The target is a LuxR family transcriptional regulator from Pseudomonadota.

Target sequence: MKWLSSTLVAISLALAGPAYSEPIGHSGLIGKWAVDVSRLPIPAEVRPKSVSVTFAEAEGGRLFTRVEVVDPNGAVLYAESVAELNGTPVVVKGNLEADTAAVSMPAPGVLVMQLSRAGVPGSTRIYTVAADRKSMTETAANFGEDGRPVMRTHQFSRVQ

Starting nanobody, numbered sequentially along the chain: QVQLQESGGGLVQAGGSLRLSCAASGNPFIPIWWGWYRQAPGKEREFVAAITLGGSTYYADSVKGRFTISRDNAKNTVYLQMNSLKPEDTAVYYCASDYGDYWGQGTQVTVSS

Predicted structure:
């Protein structure tokens, strides 16, 4: 097998407690991030033209998130939300799978996103920005039908 | 790995039809991409068909006009309708999701002459 995705554990952060909590949402996460679609293990004709996630600051210290997939024919699939970093659920706009998201930032450069659809739990996504701020790992956590834990990682590179 | 489960394989005479199904386990996660692949004994695994969440479909030349991929998002299931089957369609058929991140265990399709 060509690639075994390294299952990267979220970095161990020694946090100094609440007095040192980073203000909402900005420890290297802000910007646009893309998957290298040329490395996807599927034929080139069926690869998406792009897979990206954008994080931006919105009013009131909230986080704007946009996930975007452009399929080979140019059709755009997306999900957008604007959320407080305190785990309060918000509506997800777009035509991807989730309709609700909640986010928190438990450490600098670490964003936890919980997704659901129609009141049923979806995946948990953990975004971890590398120390050089040029790469980001998405860890997707889920369960199989038998309750078996399932985890996958995807690598993103900063494009902005 | 058992996150995807294929079904519907079997033995069929040439010219016949089968419908394969593949269900993602457990929760409302809707794959943004489904693919079907197949592997005959002694051959490399080859692409058969794909469908995106937006409904765009793609087919290998060898199956165009005979196979139809579809999805039911409420059931987290992808289907492969295989018509006008030929002996050279004999293979283990695998479903995959999320651009190849997840694979099923495979289901055998055997087409007799």
């Amino acid at each position: 097998m060509k690639w075994l995705s390294s299952t990267l554990v979220a970095i161990s952060l020694a946090l100094a407690g609440p007095a040192y909590s980073e203000p909402i949402g900005h420890s290297g996460l802000i910007g646009k991030w893309a998957v290298d679609v040329s490395r996807l293990p599927i034929p080139a004709e069926v690869r998406p033209k792009s897979v990206s996630v954008t994080f931006a600051e919105a009013e009131g210290g909230r986080l704007f998130t946009r996930v975007e997939v452009v399929d080979p024919n140019g059709a755009v699939l997306y999900a957008e939300s604007v959320a407080e970093l305190n785990g309060t659920p918000v509506v997800v706009k777009g035509n991807l799978e989730a309709d609700t998201a909640a986010v928190s930032m438990p450490a600098p450069g670490v964003l936890v996103m919980q997704l659901s659809r129609a009141g049923v739990p979806g995946s948990t996504r953990i975004y971890t920005v590398a120390a050089d701020r040029k790469s980001m790992t998405e860890t997707a956590a889920n369960f199989g039908e038998d309750g078996r834990p399932v985890m996958r990682t995807h690598q993103f590179s900063r494009v902005q | 790995q058992v996150q995807l489960q294929e079904s519907g394989g079997g033995l069929v005479q040439a010219g016949g039809s089968l419908r394969l199904s593949c269900a993602a386990s457990g929760n409302p996660f809707i794959p943004i991409w489904w693919g079907w692949y197949r592997q005959a004994p002694g051959k490399e695994r080859e692409f058969v068909a794909a469908i995106t969440l937006g409904g765009s479909t793609y087919y290998a030349d060898s199956v165009k006009g005979r196979f139809t991929i579809s999805r039911d998002n409420a059931k987290n299931t992808v289907y492969l309708q295989m018509n006008s089957l030929k002996p050279e369609d004999t293979a283990v058929y695998y479903c995959a999701s999320d651009y190849g991140d997840y694979w099923g265990q495979g289901t055998q399709v055997t087409v007799s002459s």

All structures and outcomes described here are model predictions, and none has been checked by experiment.

## Trial 1: G26S/G100I/Y102R

G26S/G100I/Y102R reduces predicted binding relative to the starting design. The binder's Tyr102 packs against target Arg152, whereas neither Arg102 nor Ile100 holds a steady contact, and Ser26 only grazes target Val150. The pose also shifts, so no single change can be blamed.

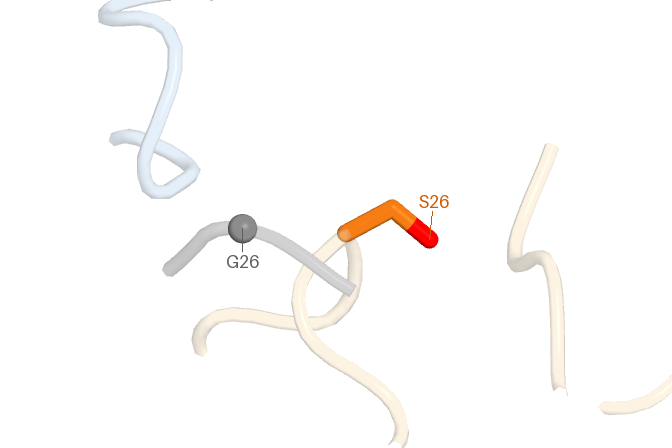
G26S, with the old binder laid onto the new pose and no target residue near enough to draw; close-ups show old side chains in gray, new ones in orange and target residues in blue. Throughout, dashed lines are the polar contacts of just the one model drawn; the text follows the consensus of the predictions, so the two can differ.

## Trial 2: P28N/W34M/G54R

With P28N/W34M/G54R, the model finds the nanobody less likely to bind. In CDR1, Asn28 adds a hydrogen bond to the backbone of target Val120, while position 34 remains without a steady partner. In CDR2, Arg54 reaches target Leu77 and Asn95. These gains do not explain the decline, and the starting design stays the running best.

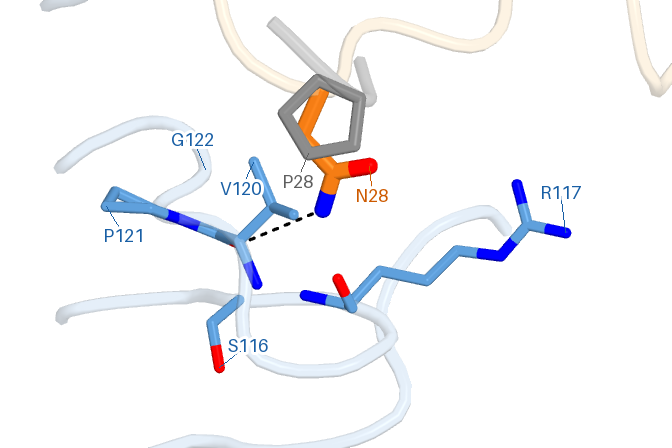
P28N beside target Arg117 and Val120 to Gly122.

## Trial 3: G54A/Y58F/D101E

G54A/Y58F/D101E improves predicted binding, and all three changes are carried forward. Ala54 rests on target Leu77, which glycine hardly reached. Phe58 keeps the tyrosine's packing on target Val46 and Pro72 and adds Asn73. In CDR3, Glu101 retains the hydrogen bond to target His154 but gives up the aspartate's salt bridge to Arg152. Better nonpolar packing may outweigh that loss, although the changes are not tested separately.

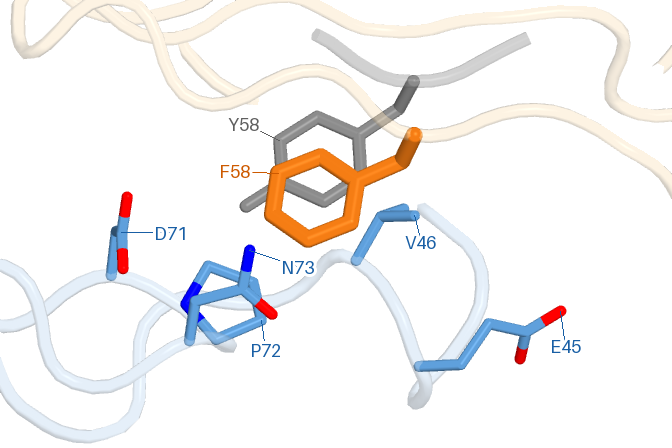
Y58F near target Val46, Pro72 and Asn73.

## Trial 4: F29Y

F29Y lowers predicted binding. In the running best, the binder's Phe29 lies against target Ser123, Arg125, Ala140 to Asn142 and Arg152; Tyr29 packs on Glu97 instead. The added hydroxyl may be hard to accommodate where the plain ring sits.

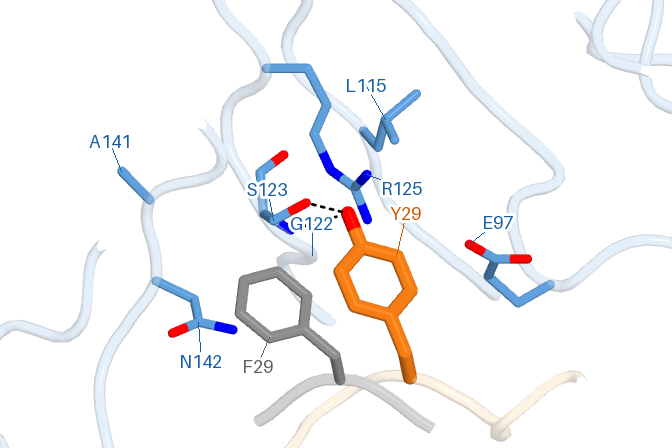
F29Y among target Glu97, Ser123, Arg125 and Asn142.

## Trial 5: P28Y/I30Y/F58L

P28Y/I30Y/F58L makes the design much less likely to bind, by the model. Pro28 packs on target Asn142, Phe143 and Val150, but Tyr28 merely brushes Asn142. Position 30 trades target Glu97 for Arg117, and Leu58 keeps only Pro72 of the ring's three partners. Lost packing at either 28 or 58 could contribute.

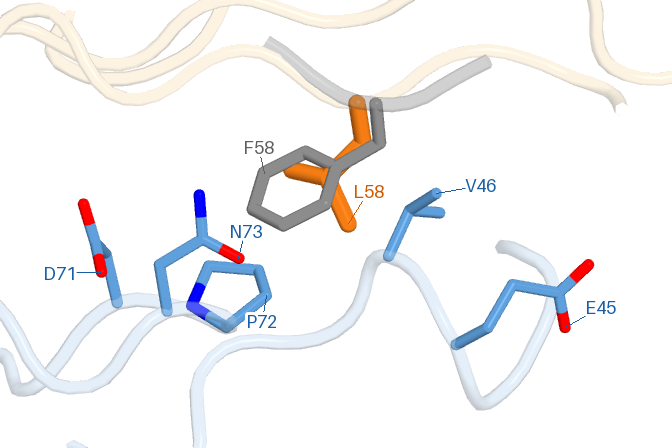
F58L near target Val46, Pro72 and Asn73.

## Trial 6: S56H

Predicted binding falls sharply with S56H. Like the serine it replaces in CDR2, His56 hydrogen-bonds to target Asp71, and it also packs on Asn73. Elsewhere, the binder's Ile30 leaves target Glu97. The contacts hardly account for so large a drop, though the site may prefer a small donor to a bulky ring.

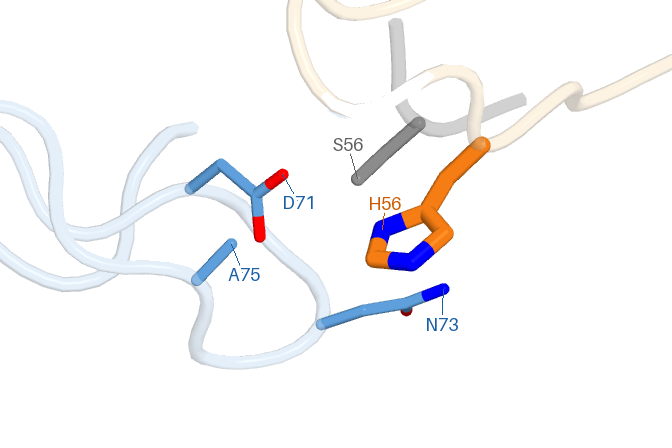
S56H beside target Asp71, Asn73 and Ala75.

## Trial 7: P28A

P28A reduces predicted binding. Ala28 still meets target Asn142 but loses the proline's contacts with Phe143 and Val150. A lone methyl group may offer too little bulk to settle this part of CDR1.

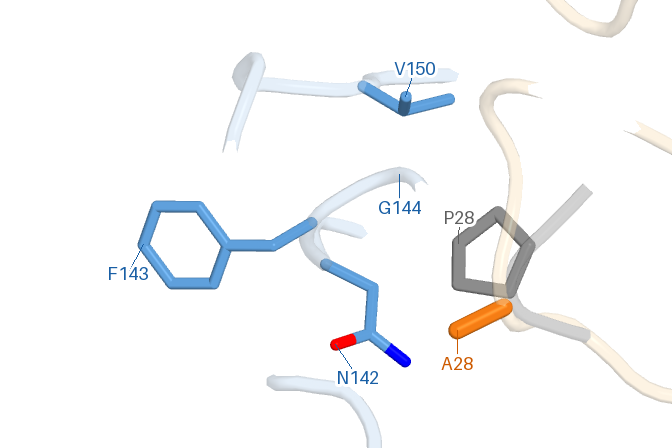
P28A beside target Asn142, Phe143 and Val150.

## Trial 8: E101P

After E101P, modelled binding is greatly reduced. Proline cannot replace the hydrogen bond from Glu101 to target His154 and finds no lasting partner. The binder's Trp33 also loses its bond to the backbone of target Val46, suggesting that the constrained residue disturbs the fit beyond CDR3.

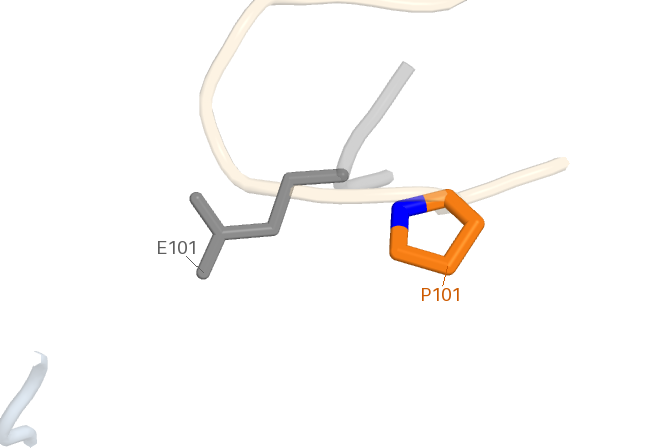
E101P, with the old binder laid onto the new pose and no target residue near enough to draw.

## Trial 9: Y99R

Y99R leaves the nanobody far less likely to bind, according to the model. Tyr99 in CDR3 packs against target Leu40, Ile42 and Pro48, whereas the arginine variant cannot be placed reliably. Burying a charge among these nonpolar residues would probably be costly.

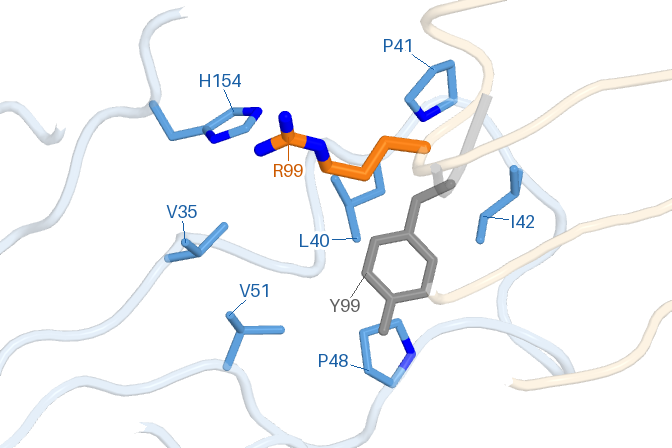
Y99R laid onto the earlier design's pose, near target Leu40, Ile42 and Pro48.

## Trial 10: P28I

P28I improves predicted binding and joins the running best. Ile28 makes only glancing contact with target Asn142, so direct packing does not explain the gain. Nearby, the binder's Ser25 gains a hydrogen bond to target Glu145, and Asn27 a backbone bond to Phe143. A bulky aliphatic residue without proline's backbone constraint may let the loop settle more favorably.

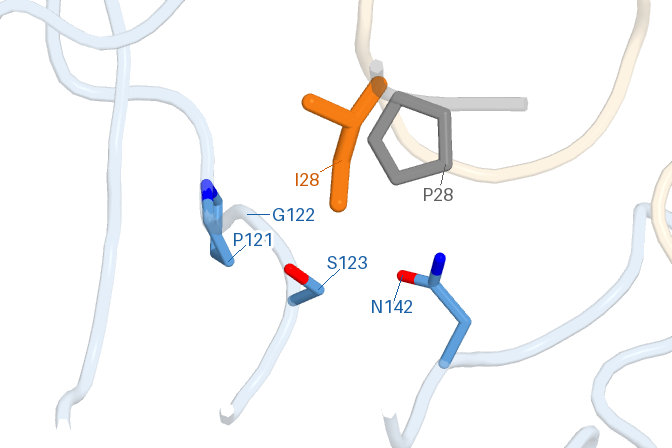
P28I, with the old binder laid onto the new pose, near target Pro121 to Ser123 and Asn142.

## Trial 11: F58P

F58P strongly reduces predicted binding. Pro58 holds target Val46 but loses Pro72 and Asn73, and the binder's Trp33 loses both its packing and its hydrogen bond at Val46. Proline probably lacks the reach of the aromatic ring and may also distort the binder's backbone.

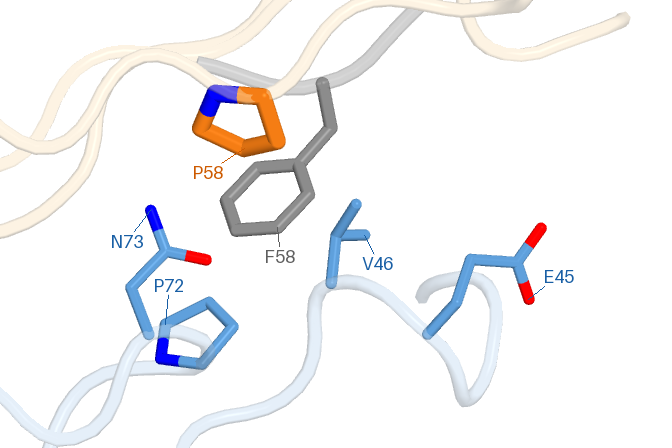
F58P near target Val46, Pro72 and Asn73.

## Trial 12: I30S

With I30S, the design is more likely to bind, by the model, and the change is kept. Ile30 packs on target Arg117, whereas Ser30 hydrogen-bonds to Glu97 through both its backbone and its hydroxyl. The binder's Ile28 now bonds through its backbone to Arg117 and packs on Val120, while the bonds from Ser25 and Asn27 disappear. A small donor seems well suited to this acidic neighbor.

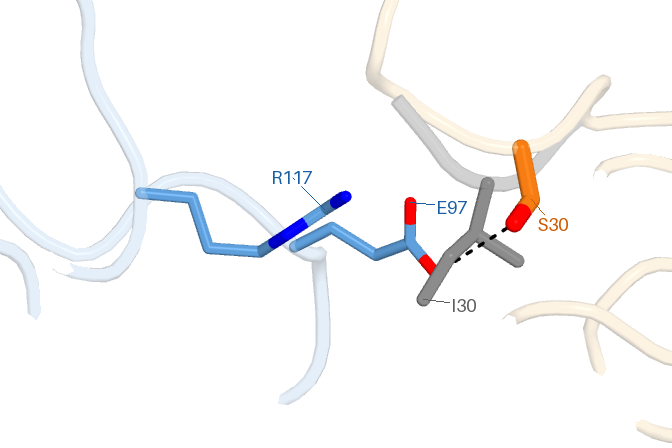
I30S beside target Glu97 and Arg117.

## Trial 13: F58R

Predicted binding is much weaker with F58R. Arg58 keeps the packing on target Val46 and Pro72 and adds hydrogen bonds to Asn73 and the backbones of Glu45 and Pro72. However, the binder's Ile28 loses its hold on target Arg117, Val120 and Gly122. The new bonds may not compensate for a flexible, charged chain replacing a flat ring.

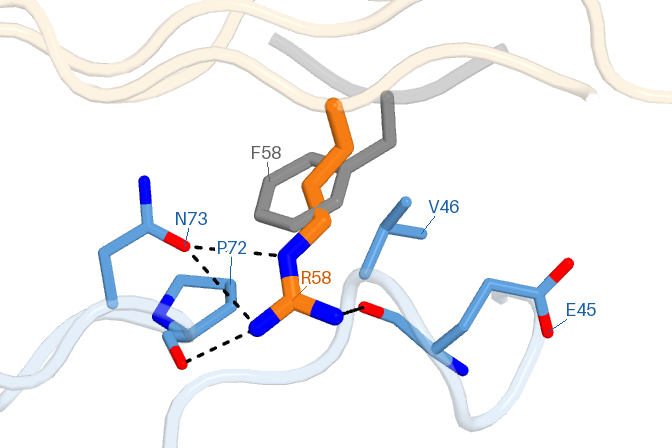
F58R among target Glu45, Val46, Pro72 and Asn73.

## Trial 14: I28N/Y99F/Y102R

I28N/Y99F/Y102R reduces predicted binding. Phe99 preserves all three of the tyrosine's nonpolar partners, so the other changes are likelier causes. Asn28 exchanges the isoleucine's contacts for a hydrogen bond to target Asn142, and Ser30 loses its bonds to target Glu97. Arg102 puts a positive charge near target Arg152, where the tyrosine both packed and hydrogen-bonded.

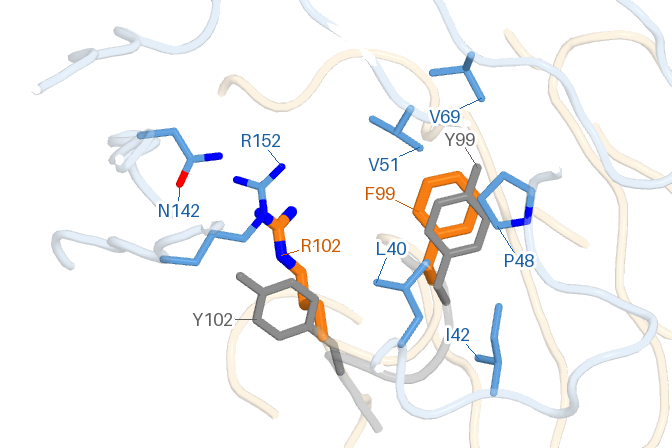
Y99F and Y102R with target Leu40, Ile42, Pro48 and Arg152.

## Trial 15: N27Q

N27Q leaves predicted binding essentially unchanged and is not retained. Asn27 only skims target Asn142 and Arg152, and Gln27 has no steady partner. The binder's Ser25 regains its bond to target Glu145 while Ser30 loses those to Glu97, shifts that may offset each other.

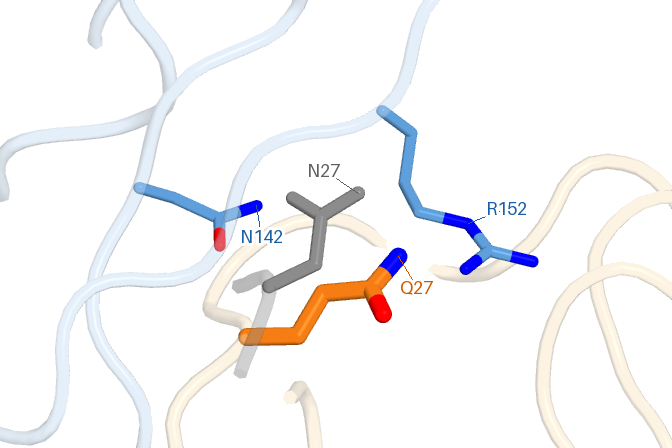
N27Q near target Asn142 and Arg152.

## Trial 16: F29I/Y99R/Y102R

F29I/Y99R/Y102R makes binding far less likely in the model, which finds no reliable pose. The changes remove the rings that pack on target Glu97, Ala98, Leu115 to Arg117 and Gly122 (Phe29), on Leu40, Ile42 and Pro48 (Tyr99), and on Arg152 (Tyr102). Y99R alone has a similar effect, so the cost of the other two is unresolved.

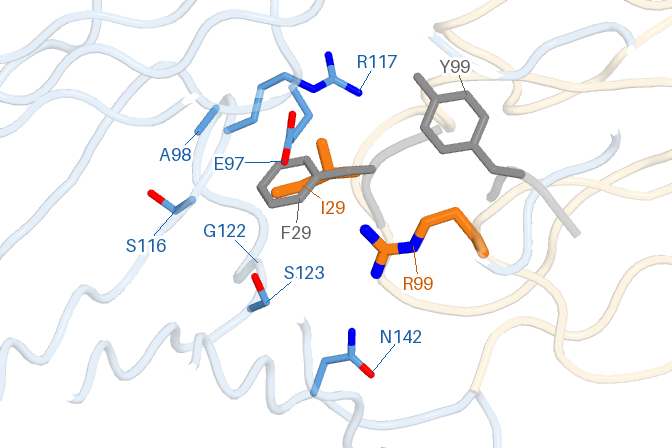
F29I and Y99R, with target residues including Glu97, Ala98, Arg117 and Gly122.

## The overall best design

The best design comes from trial 12 and carries P28I/I30S/G54A/Y58F/D101E. Its modelled interface is confident, and its predicted binding is greatly improved over the start.

Final sequence: QVQLQESGGGLVQAGGSLRLSCAASGNIFSPIWWGWYRQAPGKEREFVAAITLAGSTFYADSVKGRFTISRDNAKNTVYLQMNSLKPEDTAVYYCASDYGEYWGQGTQVTVSS

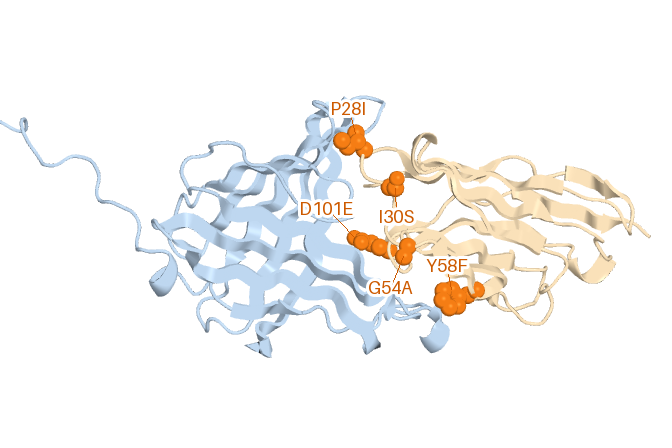
The final complex, with the target pale blue, the binder pale orange and side chains that differ from the start as orange spheres.

The predictions favor aromatic rings at binder position 99, against the nonpolar Leu40, Ile42 and Pro48 of the target, and at 58, across target Val46, Pro72 and Asn73. Phenylalanine is preferred to tyrosine at 29, and tyrosine at 102 suits target Arg152, although it is never changed alone. Binder Trp33 and Phe47 also cover target Val46, but neither is varied.

Around these rings, the model favors isoleucine at binder position 28, small hydrogen-bond donors at 30 and 56 facing target Glu97 and Asp71, and an acidic residue at 101 facing His154. It disfavors arginine at 58, 99 and probably 102, proline at 58 and 101, histidine at 56 and alanine at 28. Extra hydrogen bonds alone do not ensure better predicted binding, particularly when they come at the cost of an aromatic ring.